# Fitting an antibody to a Staphylococcus warneri monooxygenase

How should an antibody meet a surface where greasy side chains lie among acids and exposed backbone? Hydrophobic groups favor being covered, while polar groups give up water at a cost unless they find new partners. This site on the antibiotic biosynthesis monooxygenase of Staphylococcus warneri poses both problems. All structures and binding outcomes here are computed, not measured.

Target sequence: MEDKRLFYNQPGVVIKMKAKEGRGQELFDLCLKAKHLEELGIDDPTDWVLCRSDEDNDVLLAFEFFRSDEAKDNHYSKPSTEDETNEIMELLADIPQRIDTHIVYSSETEK

Starting antibody Fv: VH: QVQLVQSGAEVKKPGASVKVSCKASGYTLRDHLTHWVRQAPGQGLEWMGYIFPSFNFIKYNEKFRGKATMTSDTSASTAYMELSSLRSDDTAVYYCARPKGIKKGLAYWGQGTTVTVSS VL: DIVMTQSPSTLSASVGDRVTITCKASQDISDSLAWYQQKPGKAPKLLISDATTLQSGVPSRFSGSGSGTEFTLTISSLQPDDFATYFCQQNYNFPYTFGQGTKLEIK

Structure prediction before any mutation:
Amino acid sequence: MEDKRLFYNQPGVVIKMKAKEGRGQELFDLCLKAKHLEELGIDDPTDWVLCRSDEDNDVLLAFEFFRSDEAKDNHYSKPSTEDETNEIMELLADIPQRIDTHIVYSSETEK
Amino acid sequence: QVQLVQSGAEVKKPGASVKVSCKASGYTLRDHLTHWVRQAPGQGLEWMGYIFPSFNFIKYNEKFRGKATMTSDTSASTAYMELSSLRSDDTAVYYCARPKGIKKGLAYWGQGTTVTVSS
Amino acid sequence: DIVMTQSPSTLSASVGDRVTITCKASQDISDSLAWYQQKPGKAPKLLISDATTLQSGVPSRFSGSGSGTEFTLTISSLQPDDFATYFCQQNYNFPYTFGQGTKLEIK
Repeated sequence: MEDKRLFYNQPGVVIKMKAKEGRGQELFDLCLKAKHLEELGIDDPTDWVLCRSDEDNDVLLAFEFFRSDEAKDNHYSKPSTEDETNEIMELLADIPQRIDTHIVYSSETEK
Repeated sequence: QVQLVQSGAEVKKPGASVKVSCKASGYTLRDHLTHWVRQAPGQGLEWMGYIFPSFNFIKYNEKFRGKATMTSDTSASTAYMELSSLRSDDTAVYYCARPKGIKKGLAYWGQGTTVTVSS
Repeated sequence: DIVMTQSPSTLSASVGDRVTITCKASQDISDSLAWYQQKPGKAPKLLISDATTLQSGVPSRFSGSGSGTEFTLTISSLQPDDFATYFCQQNYNFPYTFGQGTKLEIK
């Protein structure tokens, strides 16, 4: 079965993280490792993107998109995977910010 | 403005369980860490762990792993801690608390919930 | 676990005195140290974070100093409201740990 990707009204999450001064690369590496270790089930993101801020090398933005609102809610209701998740928290200078979204337009669905 | 209000005192027998609630107001529970701290009678403070609901990150002090279970209900703005298989040495005041950031100390505290375990 | 050791365990003093309370960490914790005040039947109150940062609403007679393994809380001129138990806490590494407390009593 082929999942829809980047469609109108697809639920998502934007996450902003700020690492301790000079530790942005460590944060990126840990986030990437954590994402590769996820079991990709029906409640996990269909797409995810990790970006570094050009203006502050210690700032990371993650973009995640889910099959449905229920999938997003289920995903963030699961217990965290232990030590790697906590290692990420130890690298942070501030509380990570989470913004819940729905896609209002995507060029991916343009044809 | 920021306020943490805990459930009332509990008296339990050994072997029972108890679930302490911590209702947050003046902020979004999902977006902040909630810590749990206990204080046995006449004793100091012990850190039990924290929960971060945005990502369902949970960290336990290993001393309390298996004894304590921390959960949250973000729609009800409430954090919970359940203590299982209670023993008399679980008698303590249990606090929920919130820092201003990740490592800024615990700036906001609930009033405490006294749990008494007696045979 | 990082052990936090406070001294003294009990301190008797008079209004107007300058008092100091010491907290020692079993390893280097940089400045990851908080100080709390607790009165009987009440939740702890955060006084100082990051070893030296005075919290909003805390009187300026309170100050913190130190880094690494040794830290002090100083009350420059003791007031009646200051008779309480004081705790330090490290948040450098898990599990976070508190000192055993210092009870400050009226002489």

Numbering is sequential along each chain. The site includes a target helix carrying E82, N86, M89 and E90, a loop through D94, I95 and P96, and a strand with R98 and D100. Each trial changes the baseline, the best design so far, and is ranked against it.

## Trial 1: heavy-chain N56R

Heavy-chain N56R, in CDR-H2, ranks worse. The asparagine hydrogen-bonds to the backbone of target S77 and K78, whereas the arginine cannot be placed reliably. A short amide probably suits this stretch of backbone better than a long, charged side chain. Asparagine stays.

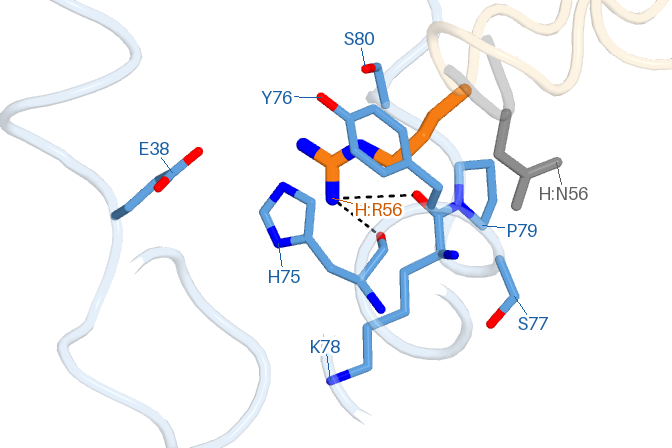
Heavy-chain N56R near target S77, K78 and P79, with the old side chain gray, the new one orange and target residues blue. Dashes in these pictures mark polar contacts in a single prediction; the text counts only contacts that most of the models share.

## Trial 2: heavy-chain I102T

With heavy-chain I102T in CDR-H3, the design ranks better and becomes the baseline. Isoleucine lies against target M89, L92, D94 and I95. Threonine instead meets target D94 and Q97 and forms a backbone-to-backbone hydrogen bond with I95.

Nearby, heavy-chain K103 gains a salt bridge to target D94 and no longer sits close to the like-charged target K20. Heavy-chain P99 reaches target I95, and heavy-chain F55 reaches target R98, although heavy-chain R30 loses its packing and hydrogen bond there. A smaller, polar residue may let the loop settle more comfortably beside the acid.

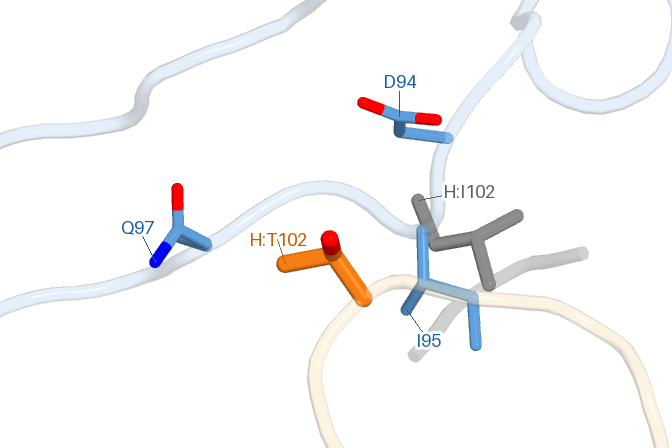
Heavy-chain I102T beside target D94, I95 and Q97, with the old binder laid onto the new pose.

## Trial 3: heavy-chain N56M and I58Q

Together, heavy-chain N56M and I58Q rank worse, and neither is kept. Methionine rests against target S77, K78 and P79 but gives up asparagine's hydrogen bonds to the backbone. Position 58, also in CDR-H2, only grazes the target with either side chain. The lost hydrogen bonds are a plausible cause, consistent with trial 1, but the two changes are not separated.

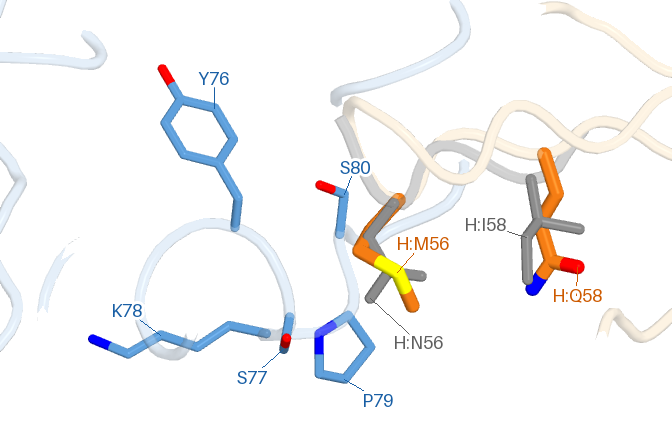
Heavy-chain N56M and I58Q with target Y76 through S80.

## Trial 4: light-chain Y92V

Light-chain Y92V, in CDR-L3, ranks far worse and is dropped. The tyrosine lies against target K20 and hydrogen-bonds to it through its own backbone. An aromatic ring offers a lysine a broad surface that valine cannot match, though this explanation is tentative because the valine's position is uncertain.

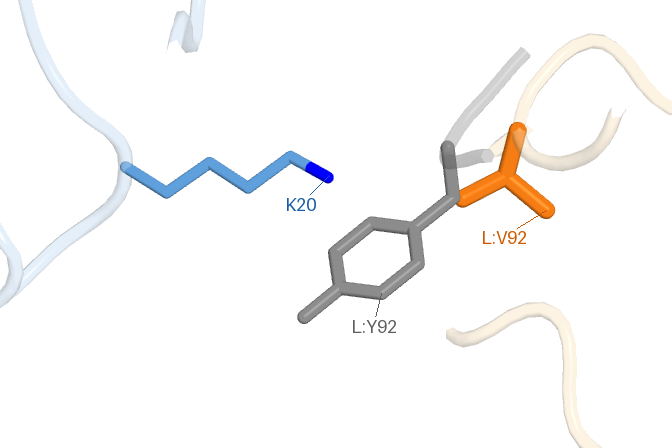
Light-chain Y92V next to target K20.

## Trial 5: heavy-chain G101H

The CDR-H3 change heavy-chain G101H ranks far worse, so glycine remains. It makes only glancing contact with target I95, and the histidine has no dependable modelled position, so contacts do not explain the result. The loop may need glycine's small size or backbone freedom.

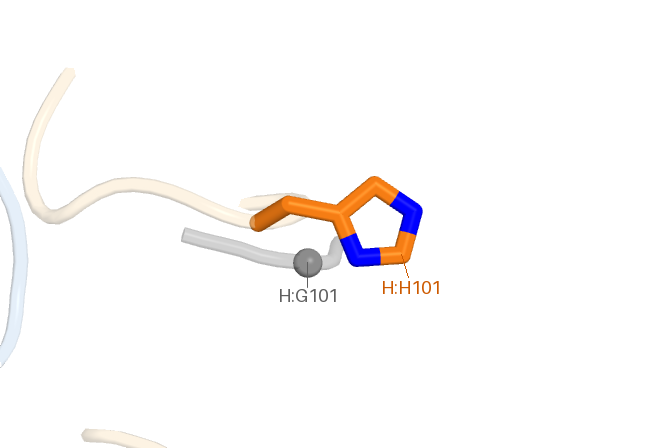
Heavy-chain G101H, with no target residue close enough to be drawn.

## Trial 6: heavy-chain L33M

Heavy-chain L33M, in CDR-H1, ranks far better and is carried forward. In the baseline, leucine contacts target I95 alone, while methionine reaches both I95 and M89. Its longer, unbranched side chain seems to fit this hydrophobic patch more fully. The gain comes even though heavy-chain F55 and F57 lose contact with target Y76 and S80, respectively.

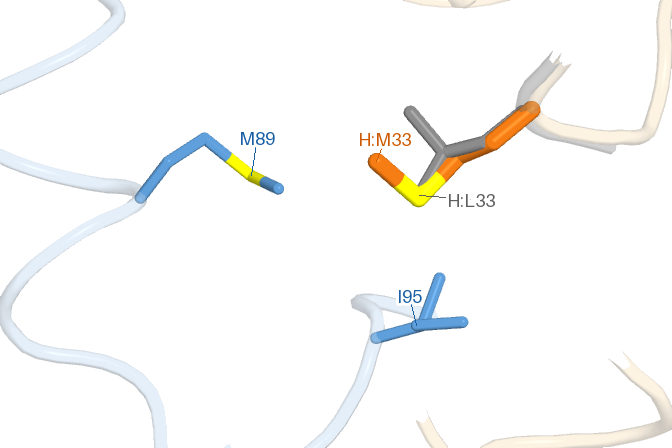
Heavy-chain L33M with target M89 and I95.

## Trial 7: heavy-chain F52Y

After heavy-chain F52Y in CDR-H2, the design ranks about the same, and phenylalanine stays. Both rings cover target I95 and P96, and tyrosine adds a hydrogen bond to the P96 backbone. That bond may only repay the cost of taking the hydroxyl out of water.

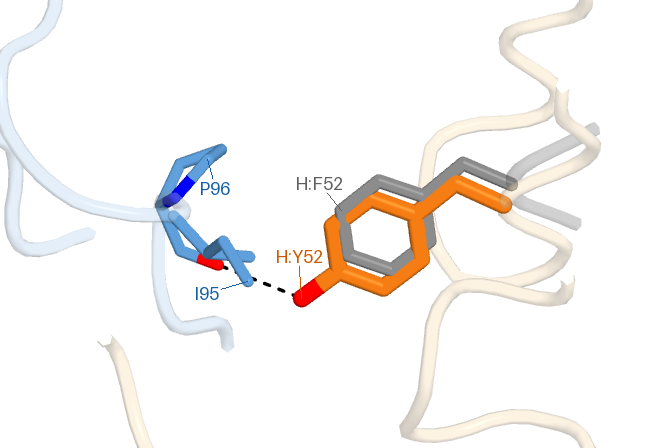
Heavy-chain F52Y beside target I95 and P96.

## Trial 8: heavy-chain K59Y

Heavy-chain K59Y ranks roughly level with the baseline and is not adopted. This CDR-H2 lysine touches target E82 and N86 and forms a salt bridge with E82. Tyrosine keeps only the N86 contact, but heavy-chain E62 also ceases to sit near target E82. Losing an attraction and a repulsion together may leave little net effect.

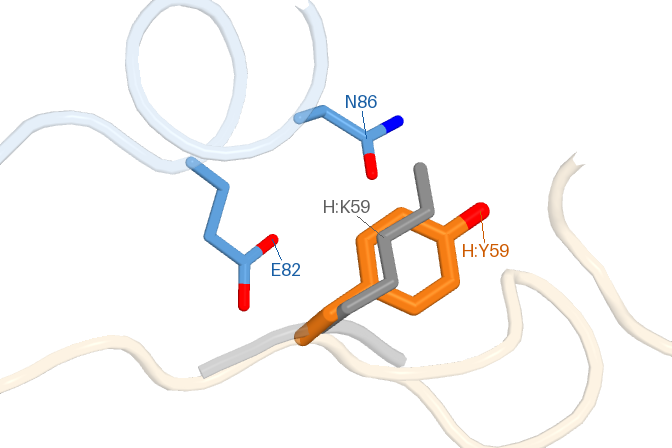
Heavy-chain K59Y near target E82 and N86.

## Trial 9: heavy-chain M33A

The design with heavy-chain M33A ranks worse, leaving methionine in place. Where methionine spans target M89 and I95, alanine makes no lasting contact. Heavy-chain K59 and Y60 also lose their hold on target E82. Heavy-chain F55 picks up target M89, apparently without making up the difference. Taken with leucine, this suggests that position 33 needs hydrophobic reach.

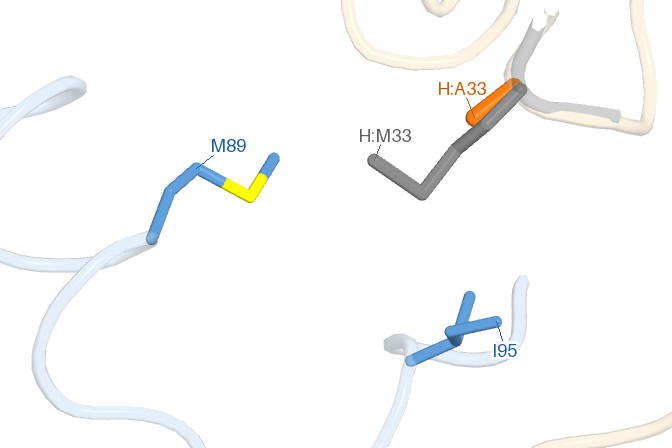
Heavy-chain M33A with target M89 and I95.

## Trial 10: light-chain F94Y

Light-chain F94Y, in CDR-L3, ranks about even, and the baseline stands. Both residues lie against target E90 and hydrogen-bond to it through their backbone. Tyrosine loses phenylalanine's contact with target M89, which suggests that this particular contact is dispensable here.

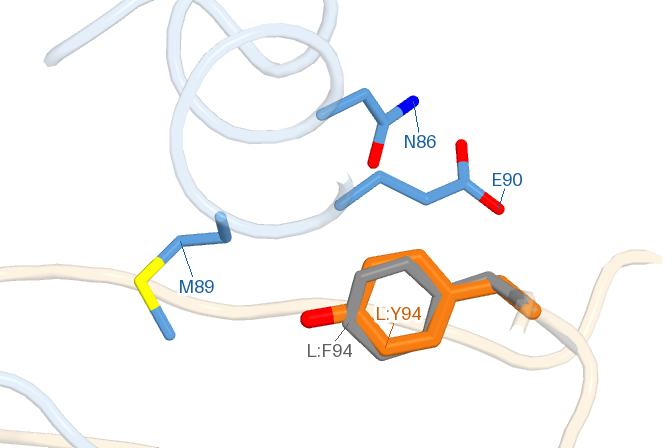
Light-chain F94Y beside target N86, M89 and E90.

## Trial 11: heavy-chain K103R and light-chain F94Y

Combining heavy-chain K103R with light-chain F94Y ranks far worse, and both are discarded. In CDR-H3, lysine brushes target I95, while arginine brushes L92 and D94. The light-chain tyrosine again loses target M89 and now lacks the backbone hydrogen bond to E90 too. Heavy-chain K59 loses its salt bridge with target E82.

Because F94Y alone is neutral on this baseline, the likely cause is the arginine, either by itself or in combination with the tyrosine.

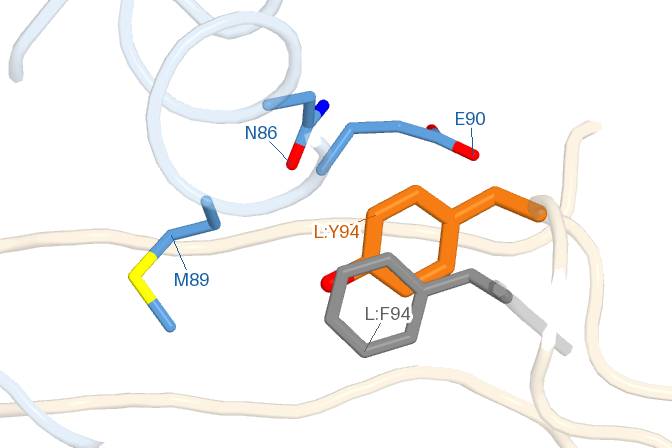
Light-chain F94Y, one of the paired changes, with target N86, M89 and E90.

## Trial 12: heavy-chain S54A and K59S

The CDR-H2 pair heavy-chain S54A and K59S ranks better, and both enter the baseline. Alanine keeps the backbone hydrogen bond to target R98 and adds packing against it. Serine at 59 trades lysine's salt bridge for hydrogen bonds to target E82 and N86.

Elsewhere, heavy-chain R30 regains contact with target R98, light-chain F94 reaches target N86, and heavy-chain E62 no longer lies near target E82. A short hydroxyl side chain may suit the helix's polar face, but this trial cannot divide the credit.

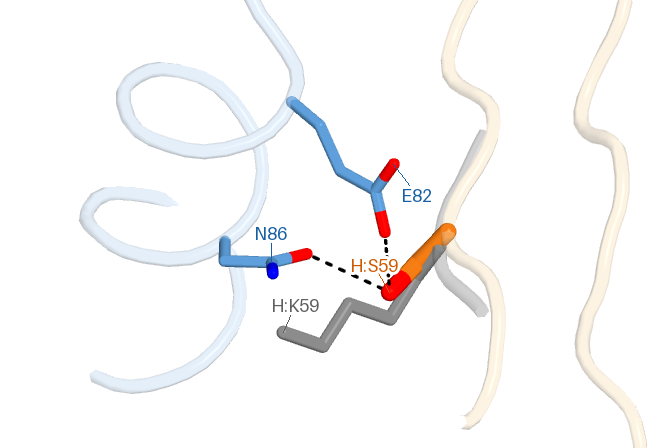
Heavy-chain K59S near target E82 and N86.

## Trial 13: heavy-chain R30S and K103R

With heavy-chain R30S and K103R, the design ranks worse, so neither is retained. In CDR-H1, R30 forms a salt bridge with target D100 and leans against target R98 despite their like charges. Serine holds neither contact. At position 103, lysine and arginine both pair with target D94. The missing D100 bridge could explain the decline, but K103R also appears in trial 11 and may contribute.

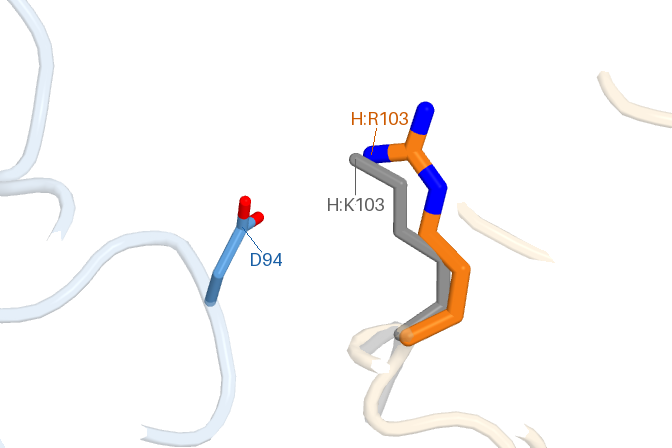
Heavy-chain K103R beside target D94.

## Trial 14: heavy-chain T102N

Heavy-chain T102N ranks much the same, and threonine is kept. Asparagine preserves the contacts with target D94 and Q97 and the backbone bond to I95, while adding a hydrogen bond to D94. Either small polar residue seems adequate, perhaps because the backbone pairing they share matters more than the extra bond.

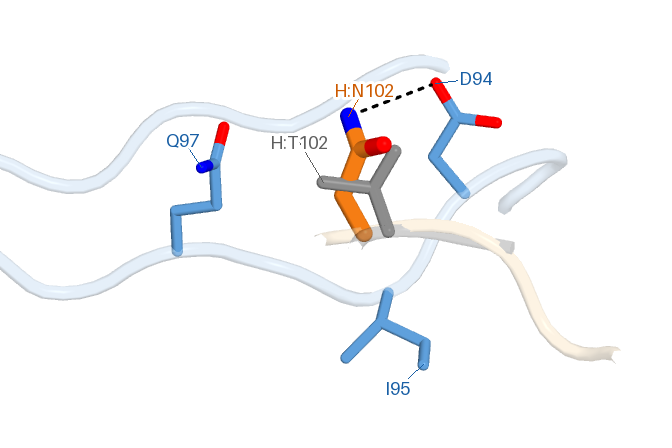
Heavy-chain T102N with target D94, I95 and Q97.

## Trial 15: heavy-chain F57Y

Heavy-chain F57Y, in CDR-H2, ranks on a par with the baseline and is not taken up. Either ring sits against target T85 and M89. The hydroxyl finds no hydrogen-bond partner on the target, so the ring appears to do the work.

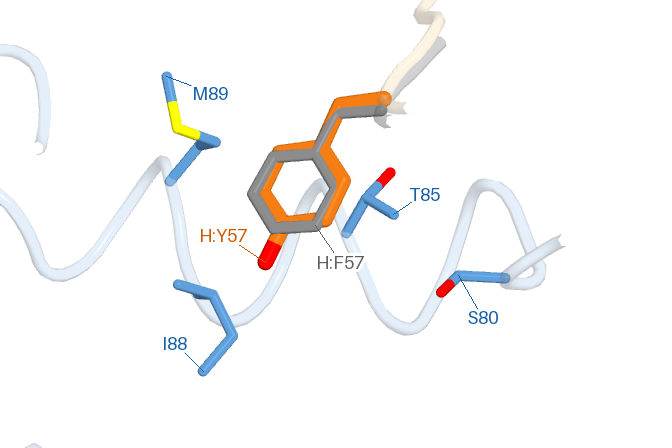
Heavy-chain F57Y near target S80, T85, I88 and M89.

## Trial 16: heavy-chain S59K and T102N

Made together, heavy-chain S59K and T102N rank worse and are set aside. Lysine restores the salt bridge to target E82 but loses serine's hydrogen bonds to E82 and N86. Asparagine bonds to target D94 but loses contact with Q97, and heavy-chain R30 no longer rests against target R98. Since T102N alone is neutral, the result points toward serine as the better residue at 59, although the changes could interact.

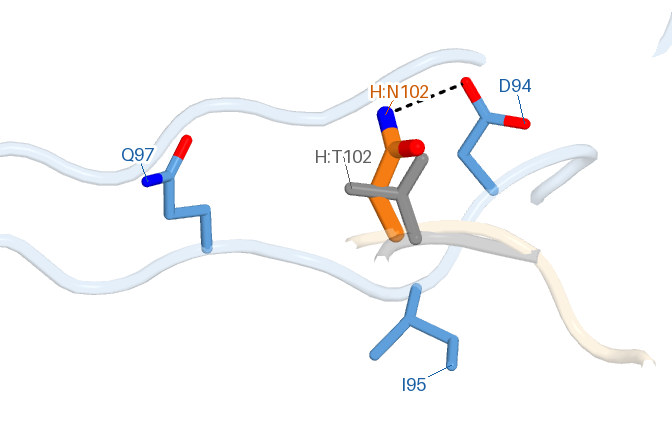
Heavy-chain T102N, one of the paired changes, beside target D94, I95 and Q97.

## The final design

The best design comes from trial 12 and carries heavy-chain L33M, S54A, K59S and I102T, with the light chain unchanged. It ranks far better than the start, and its interface is predicted with confidence.

Final sequence: VH: QVQLVQSGAEVKKPGASVKVSCKASGYTLRDHMTHWVRQAPGQGLEWMGYIFPAFNFISYNEKFRGKATMTSDTSASTAYMELSSLRSDDTAVYYCARPKGTKKGLAYWGQGTTVTVSS VL: DIVMTQSPSTLSASVGDRVTITCKASQDISDSLAWYQQKPGKAPKLLISDATTLQSGVPSRFSGSGSGTEFTLTISSLQPDDFATYFCQQNYNFPYTFGQGTKLEIK

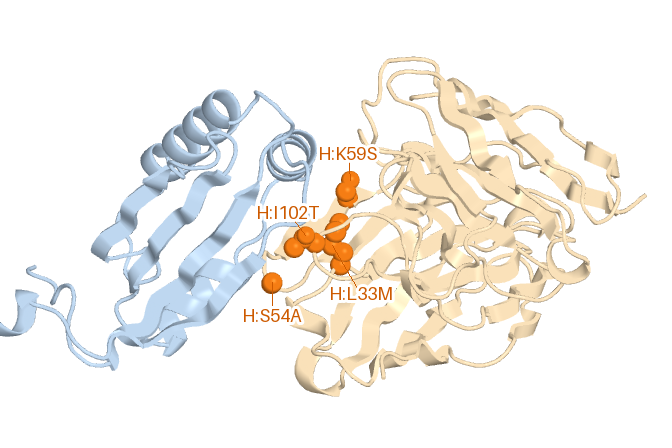
The whole final complex, with the target pale blue, the binder pale orange and side chains that differ from the start as orange spheres.

## What this target wants from a binder

The predictions favor hydrophobic cover over target M89, I95 and P96. Methionine at heavy-chain 33 gives the clearest gain, flanked by aromatic rings at heavy-chain 52, 55 and 57 and light-chain 94. Adding a hydroxyl at 52, 57 or 94 brings no predicted benefit.

Around that patch, they favor compact polar side chains: threonine or asparagine at heavy-chain 102 beside target D94, asparagine at heavy-chain 56 against the backbone of target S77 and K78, and probably serine at heavy-chain 59 facing target E82 and N86. Heavy-chain A54 meets target R98, and heavy-chain R30 and K103 pair with target D100 and D94, though none of these three is tested alone.

The modelled results argue against shrinking heavy-chain 33 to alanine, swapping the ring at light-chain 92 for valine, or putting a bulky residue in place of heavy-chain G101 or N56. Arginine at heavy-chain 103 is also suspect, since both designs carrying it rank worse.